User: A lysine on one helix of this target sits near a histidine and glutamates, forming a patch of mixed charge. The target is the divalent cation tolerance protein from Polynucleobacter, or possibly one domain of it, and the binder is a nanobody.

Target sequence: MQYEPIIVQFSAPSTEVAESIGTHLLHEKMIACVHISSPVKSIYHWEGEVEQSTECIVQAKTFSIFWAPIEAKILELHPYSVPEILALPIRDISHYYYVWMIQEIIEKGNN

Starting nanobody: QVQLQESGGGLVQAGGSLRLSCAASGNSISDLVMGWYRQAPGKEREFVAAITSDGTTVYADSVKGRFTISRDNAKNTVYLQMNSLKPEDTAVYYCASIGYDYWGQGTQVTVSS

A model of the two together, with the target as the first chain:
């Protein structure tokens, strides 16, 4: 595939933060869609302790060529100093879903 | 649709500066995420910098603090200000849209010691 599809996953401290960041990435046409989870419990190591918090998982579908500007935008907008931001490769993707992603964020500006 | 033309390359001594320009013709690039890439002889093309349509910038670690990407949407142009140049910055520099696969022809930058 000329354009490698990926999921950018990050966590957010609230639904409001998740929606704000996800919507901004959509408006910049850097992602094709975003899924925002209901609140989940996060349990993790932090400063020598085991911490708990309530967060949302955010998954955005895009292409690897957008990773650098997406990461930069999330870091700019995210309230945490060290936010969780991951690129998850998509090994296989259904054909017409891939075409839809291309049309939305690769070819849509070529009219 | 969009044609990209780089300019501003040349020969410069280490520690010097250059400003590259990327003029776009045809359609506006104001809604595009734009970037600079470079390719040294015998190496793969590598990412240098990108700028989103609303001005968020990102840089490769090797150029952070020395290079600045900017855009002037009224002139349909993207710039790369290159300061504190090093011999390892020697490469052909390409302007490109991220997504849409628009690429310039490249401009040579040579940094002598």
């Amino acid at each position: 595939m000329q354009y490698e599809p990926i999921i950018v996953q990050f966590s957010a401290p609230s639904t409001e933060v998740a929606e704000s960041i996800g919507t901004h990435l959509l408006h910049e046409k850097m992602i094709a869609c975003v899924h925002i989870s209901s609140p989940v419990k996060s349990i993790y190591h932090w400063e020598g302790e085991v911490e708990q918090s309530t967060e949302c998982i955010v998954q955005a579908k895009t292409f690897s060529i957008f990773w650098a500007p997406i990461e930069a935008k999330i870091l700019e907008l995210h309230p945490y100093s060290v936010p969780e931001i991951l690129a998850l490769p998509i090994r296989d993707i259904s054909h017409y879903y891939y075409v839809w992603m291309i049309q939305e964020i690769i070819e849509k500006g070529n009219n | 649709q969009v044609q990209l033309q780089e300019s501003g390359g040349g020969l410069v001594q280490a520690g010097g500066s250059l400003r590259l320009s990327c003029a776009a013709s045809g359609n506006s690039i104001s809604d595009l995420v734009m970037g600079w890439y470079r390719q040294a002889p015998g190496k793969e093309r590598e990412f240098v910098a990108a700028i989103t349509s609303d001005g968020t910038t990102v840089y490769a670690d090797s150029v952070k603090g020395r290079f600045t990407i900017s855009r002037d949407n009224a002139k349909n142009t993207v710039y790369l200000q290159m300061n504190s140049l090093k011999p390892e910055d020697t490469a052909v520099y390409y302007c490109a849209s991220i997504g849409y696969d628009y690429w310039g022809q490249g401009t040579q930058v040579t940094v002598s010691s």

How do they meet?

Advisor: The binder's CDR2 loop faces that lysine, K73, along with target H24, E28 and E76. CDR1 rests on target M30 and P69, while CDR3 covers I65 and F66 and reaches the target's C-terminal tail. Numbering is sequential along each chain, not by an antibody scheme. Every structure and outcome here comes from a predictive model, with no binding measured. Each mutant is compared with the reference, the best design so far.

User: What happens with D54G, I98L and Y100V together? Binder D54 forms a salt bridge with target K73 and a hydrogen bond to H24, close to the like-charged E28. In CDR3, I98 lies against target I65 and F66, and Y100 against I106 and E107.

Advisor: This mutant is far less likely to bind, by the model, which cannot place it reliably. Glycine gives up the salt bridge, a plausible cost, but the three changes cannot be judged separately here.

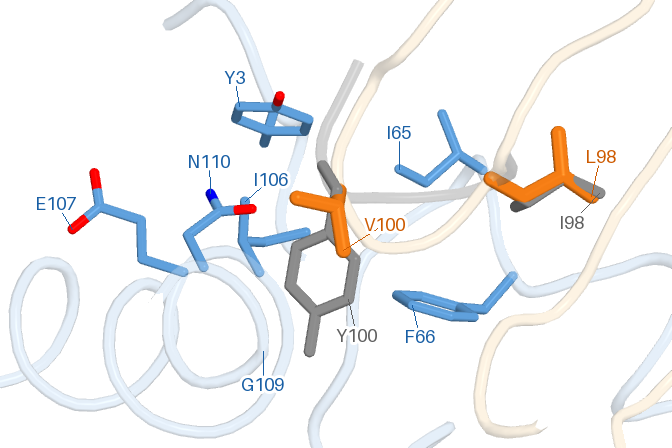
Y100V and I98L overlaid on the reference pose near target I65, F66, I106 and E107, with old side chains gray, new ones orange and target residues blue. These views use one predicted model apiece and draw its polar contacts as dashes; only those that persist from model to model count as bonds in the text.

User: And T52D, S53G and G99W? Binder T52 touches target M30, S53 hydrogen-bonds to E28 through side chain and backbone, and G99 grazes I65, F66 and I106.

Advisor: The combination is predicted to bind much worse, and its position is uncertain. Added negative charge near target E28, the lost serine hydroxyl or the tryptophan's bulk could each contribute.

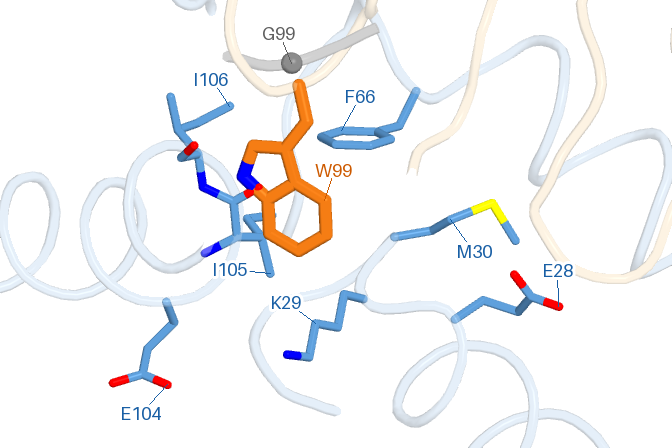
G99W overlaid on the reference pose near target M30, F66 and I106.

User: What about I98R, replacing the isoleucine on target I65 and F66?

Advisor: It is predicted to diminish binding sharply, and no dependable complex emerges. Those target side chains are hydrophobic and probably offer nothing to compensate for burying a charge.

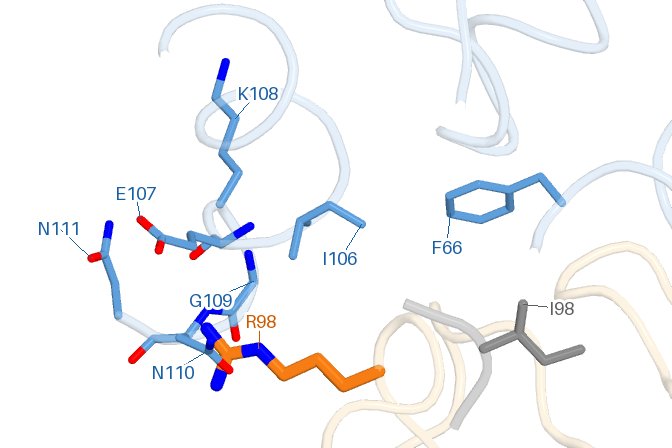
I98R overlaid on the reference pose near target F66 and the tail from I106 to N111.

User: How does D54W fare, at the aspartate that pairs with target K73 and H24?

Advisor: By the model, it is much less likely to bind. There is no trustworthy structure to inspect, but tryptophan cannot form the salt bridge and may be too large for this polar spot.

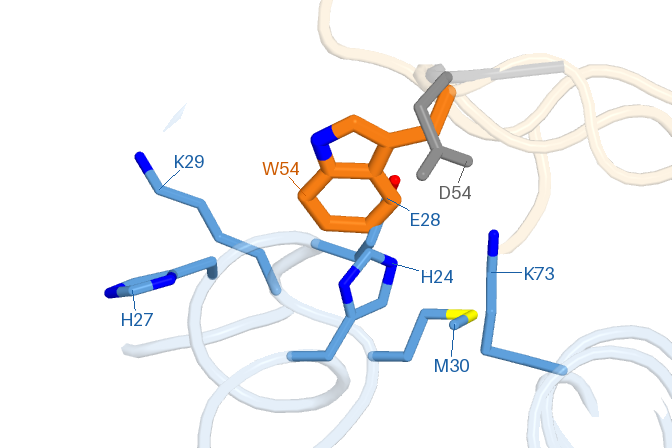
D54W overlaid on the reference pose near target H24, E28 and K73.

User: Binder T56 nestles against target A72 and K73 and hydrogen-bonds to K73 and E76. What does T56S do?

Advisor: The mutant is predicted to bind far more weakly, with no settled placement. Serine keeps the hydroxyl, so threonine's methyl group seems to matter, perhaps by filling space and holding the hydroxyl in position.

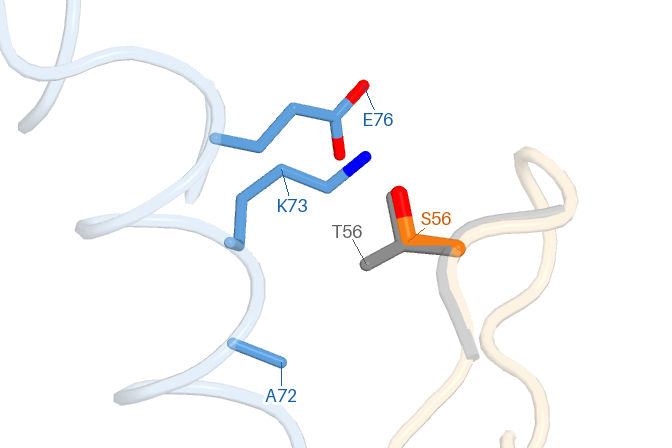
T56S overlaid on the reference pose beside target A72, K73 and E76.

User: And T56D, facing the same target A72, K73 and E76?

Advisor: This too is predicted to bind much worse, and the pose is unresolved. Aspartate might attract K73, but it lacks the methyl group, cannot normally donate a hydrogen bond to E76, and would probably repel it.

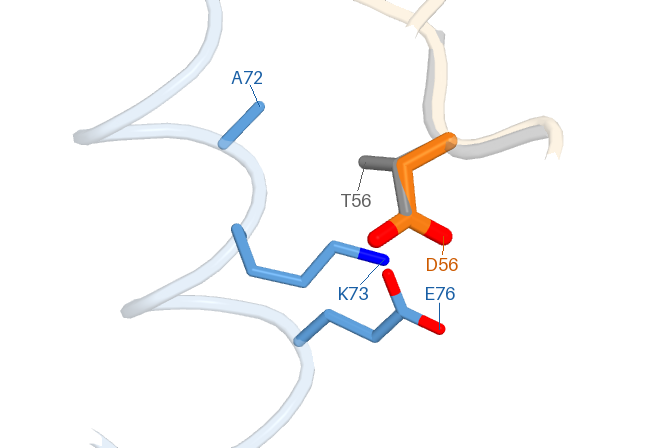
T56D overlaid on the reference pose beside target A72, K73 and E76.

User: D54N keeps the shape of the residue touching target H24 and K73 but removes its charge. What follows?

Advisor: A large drop in predicted binding, again without a reliable complex. The charge pairing with K73 apparently outweighs any repulsion from target E28.

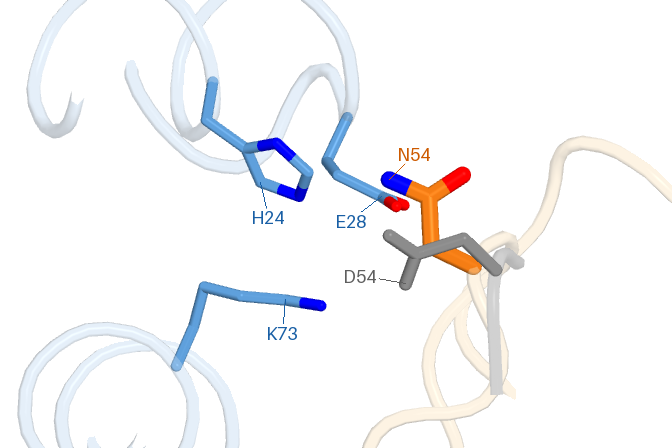
D54N overlaid on the reference pose among target H24, E28 and K73.

User: What of S53W, Y100W and Y102P? Binder S53 hydrogen-bonds to target E28, Y100 leans on I106 and E107, and Y102 hydrogen-bonds to N110.

Advisor: Together they leave the nanobody far less likely to bind, by the model, and its placement unclear. Lost hydroxyls, larger rings and a proline constraining CDR3 are all possible causes.

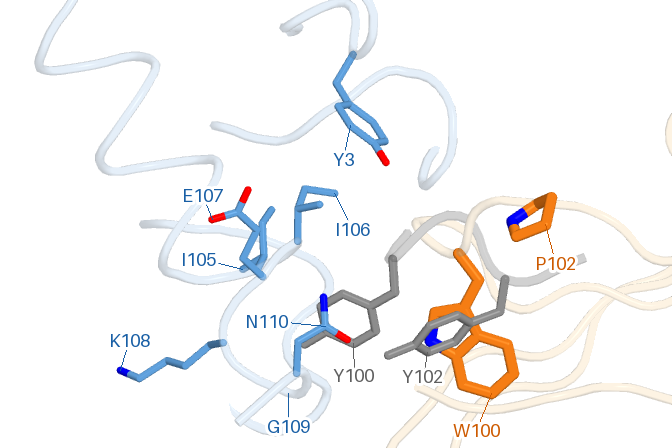
Y100W and Y102P overlaid on the reference pose near target Y3, I106, E107 and N110.

User: Binder V58 sits against target A68, P69 and A72. How about V58S?

Advisor: It is predicted to boost binding greatly and becomes the reference. Serine keeps only the contact with A68, while binder A50 now meets target P69. The smaller side chain may let the nanobody settle closer to this helix.

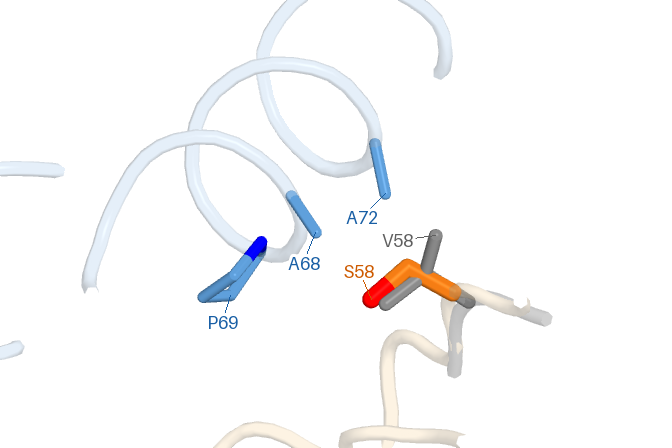
V58S beside target A68, P69 and A72.

User: On that reference, what do G99T, Y100S and D101G do? Binder Y100 now contacts target I106 and K108, with a backbone hydrogen bond to I106. G99 skims I65, F66, I105 and I106, and D101 brushes Q2 and Y3.

Advisor: The mutant is predicted to bind more tightly, so all three changes carry forward. T99 forms a backbone-to-backbone hydrogen bond with target E107, while S100 makes only glancing contact. The backbones of G101 and I98 hydrogen-bond to target Y3, and binder W103 meets M1. The loop seems to trade tyrosine packing for backbone bonds to both ends of the target chain, though no single change can take the credit.

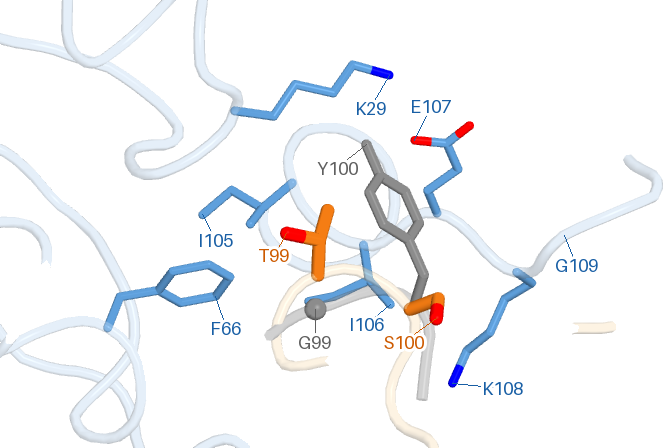
Y100S and G99T near target F66, I106, E107 and K108.

User: D54E keeps the charge that pairs with target K73, beside H24, but lengthens the side chain. How does it compare?

Advisor: It is predicted to bind far more weakly. Glutamate loses the links to K73 and H24 and lies against target E28, to which binder T52 gains a hydrogen bond. Taken with the other changes at 54, this suggests that both aspartate's charge and its short reach are needed.

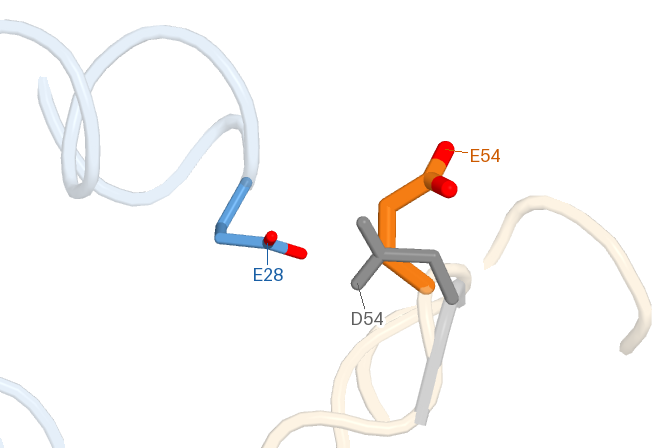
D54E beside target E28, with the old binder overlaid on the new pose.

User: What about A50Y, I98M and S100A? Binder A50 touches target P69, I98 covers I65 and F66 with its backbone bonded to Y3, and S100 grazes Y3 and the tail.

Advisor: Predicted binding is much worse, and the model finds no convincing arrangement. Tyrosine could crowd the close approach to P69, but the other two changes may share the responsibility.

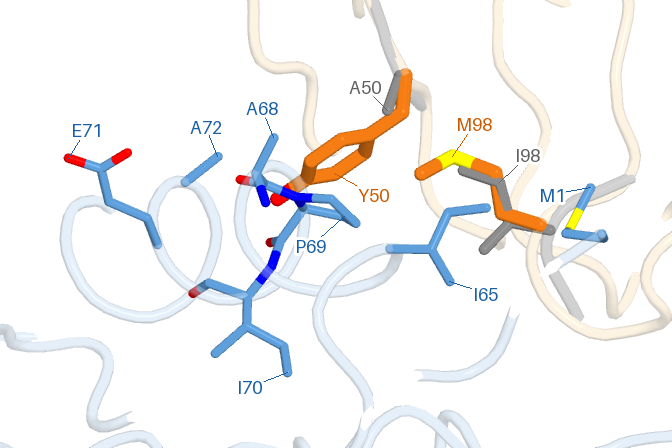
I98M and A50Y overlaid on the reference pose near target M1, I65, A68 and P69.

User: Binder S97 only brushes target M1. What happens with S97D?

Advisor: The change is predicted to diminish binding greatly. Aspartate lightly touches target N110, binder S100 and Y102 hydrogen-bond to N110, and T99 meets G109. However, the backbone bonds from I98 to target Y3 and from T99 to E107 disappear. CDR3 and the tail seem to rearrange, and the new contacts apparently do not make up for those lost.

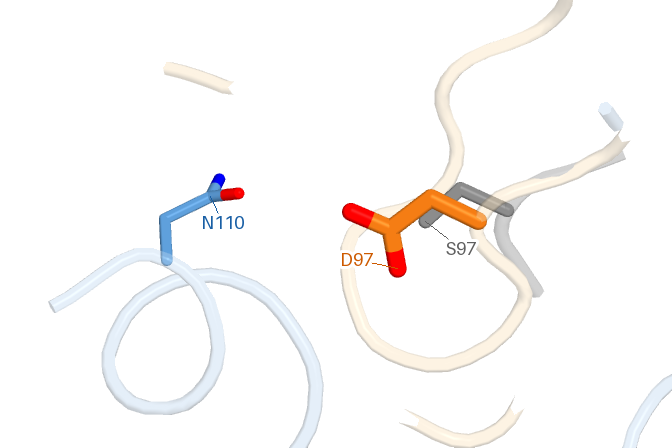
S97D near target N110.

User: And I98L alone, where isoleucine rests on target I65 and F66 and its backbone bonds to Y3?

Advisor: Leucine is predicted to bind better, and this mutant becomes the reference. It has the same partners, so the contacts do not explain the gain; its branching may simply fit better. The same change appeared in the first mutant, a reminder that a group's outcome says little about each member.

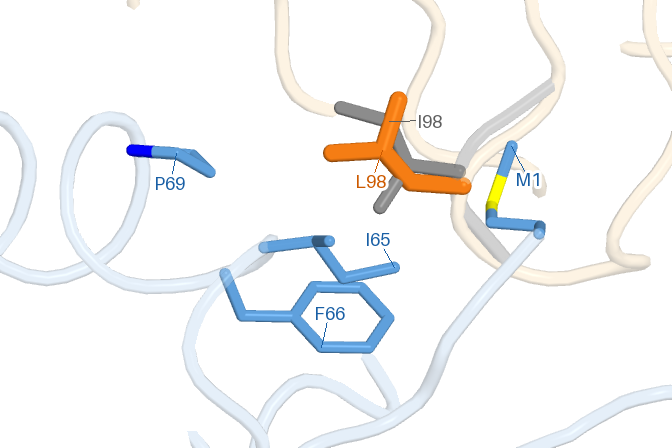
I98L among target M1, I65, F66 and P69.

User: The backbone of binder G101 hydrogen-bonds to target Y3. What does G101S do?

Advisor: It is less likely to bind, by the model. Serine keeps that bond and adds a side-chain hydrogen bond and packing with Y3, so the contacts do not account for the decline. The loop may prefer a conformation that glycine adopts more easily.

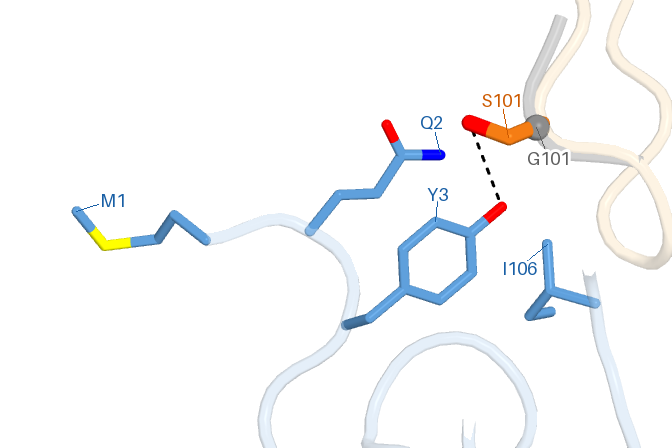
G101S near target M1, Q2, Y3 and I106.

User: How about L32M in CDR1, where leucine just grazes target E107?

Advisor: Predicted binding is about the same, and the reference stays. Methionine touches E107 just as lightly, so this position probably contributes little.

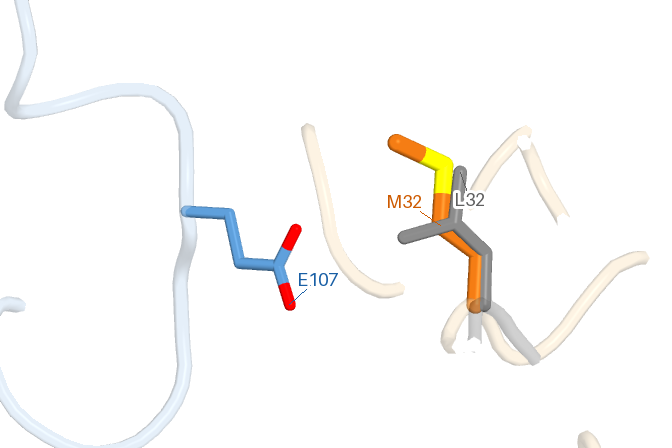
L32M near target E107.

User: Which design comes out best overall?

Advisor: The one carrying V58S, I98L, G99T, Y100S and D101G. It is predicted to bind far better than the start, and the model is confident of its interface.

Final nanobody: QVQLQESGGGLVQAGGSLRLSCAASGNSISDLVMGWYRQAPGKEREFVAAITSDGTTSYADSVKGRFTISRDNAKNTVYLQMNSLKPEDTAVYYCASLTSGYWGQGTQVTVSS

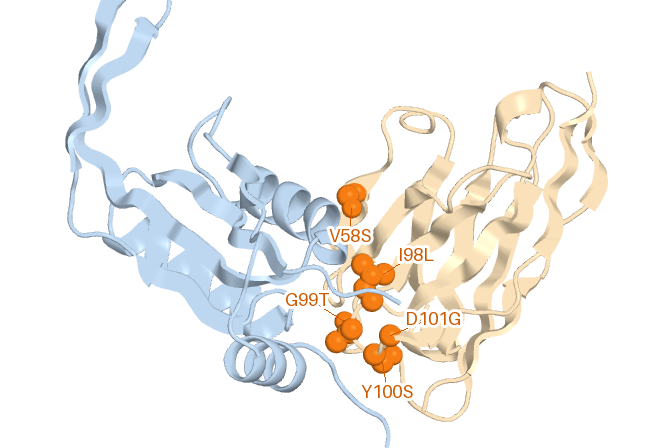
The whole final complex, with the target pale blue, the binder pale orange and the side chains that differ from the start as orange spheres.

User: So what does this target want from a binder?

Advisor: At the charged patch, the predictions favor aspartate at binder 54, pairing with target K73 and H24, and threonine at 56, reaching K73 and E76. Binder S53 hydrogen-bonds to target E28, though it is never changed alone. Against target A68 and P69, they favor a small side chain at 58, with A50 close by.

The hydrophobic surface is covered by binder V33 on target M30, F66 and P69, T52 on M30, F47 on A68, and position 98 on I65 and F66, where leucine does best. In CDR3, the predictions favor backbone hydrogen bonds from T99 to target E107 and from L98 and G101 to Y3, with glycine preferred over serine at 101.

They argue against even conservative changes at 54 and 56, aspartate at 97 and arginine at 98. Extra contacts alone are no guide to better predicted binding here.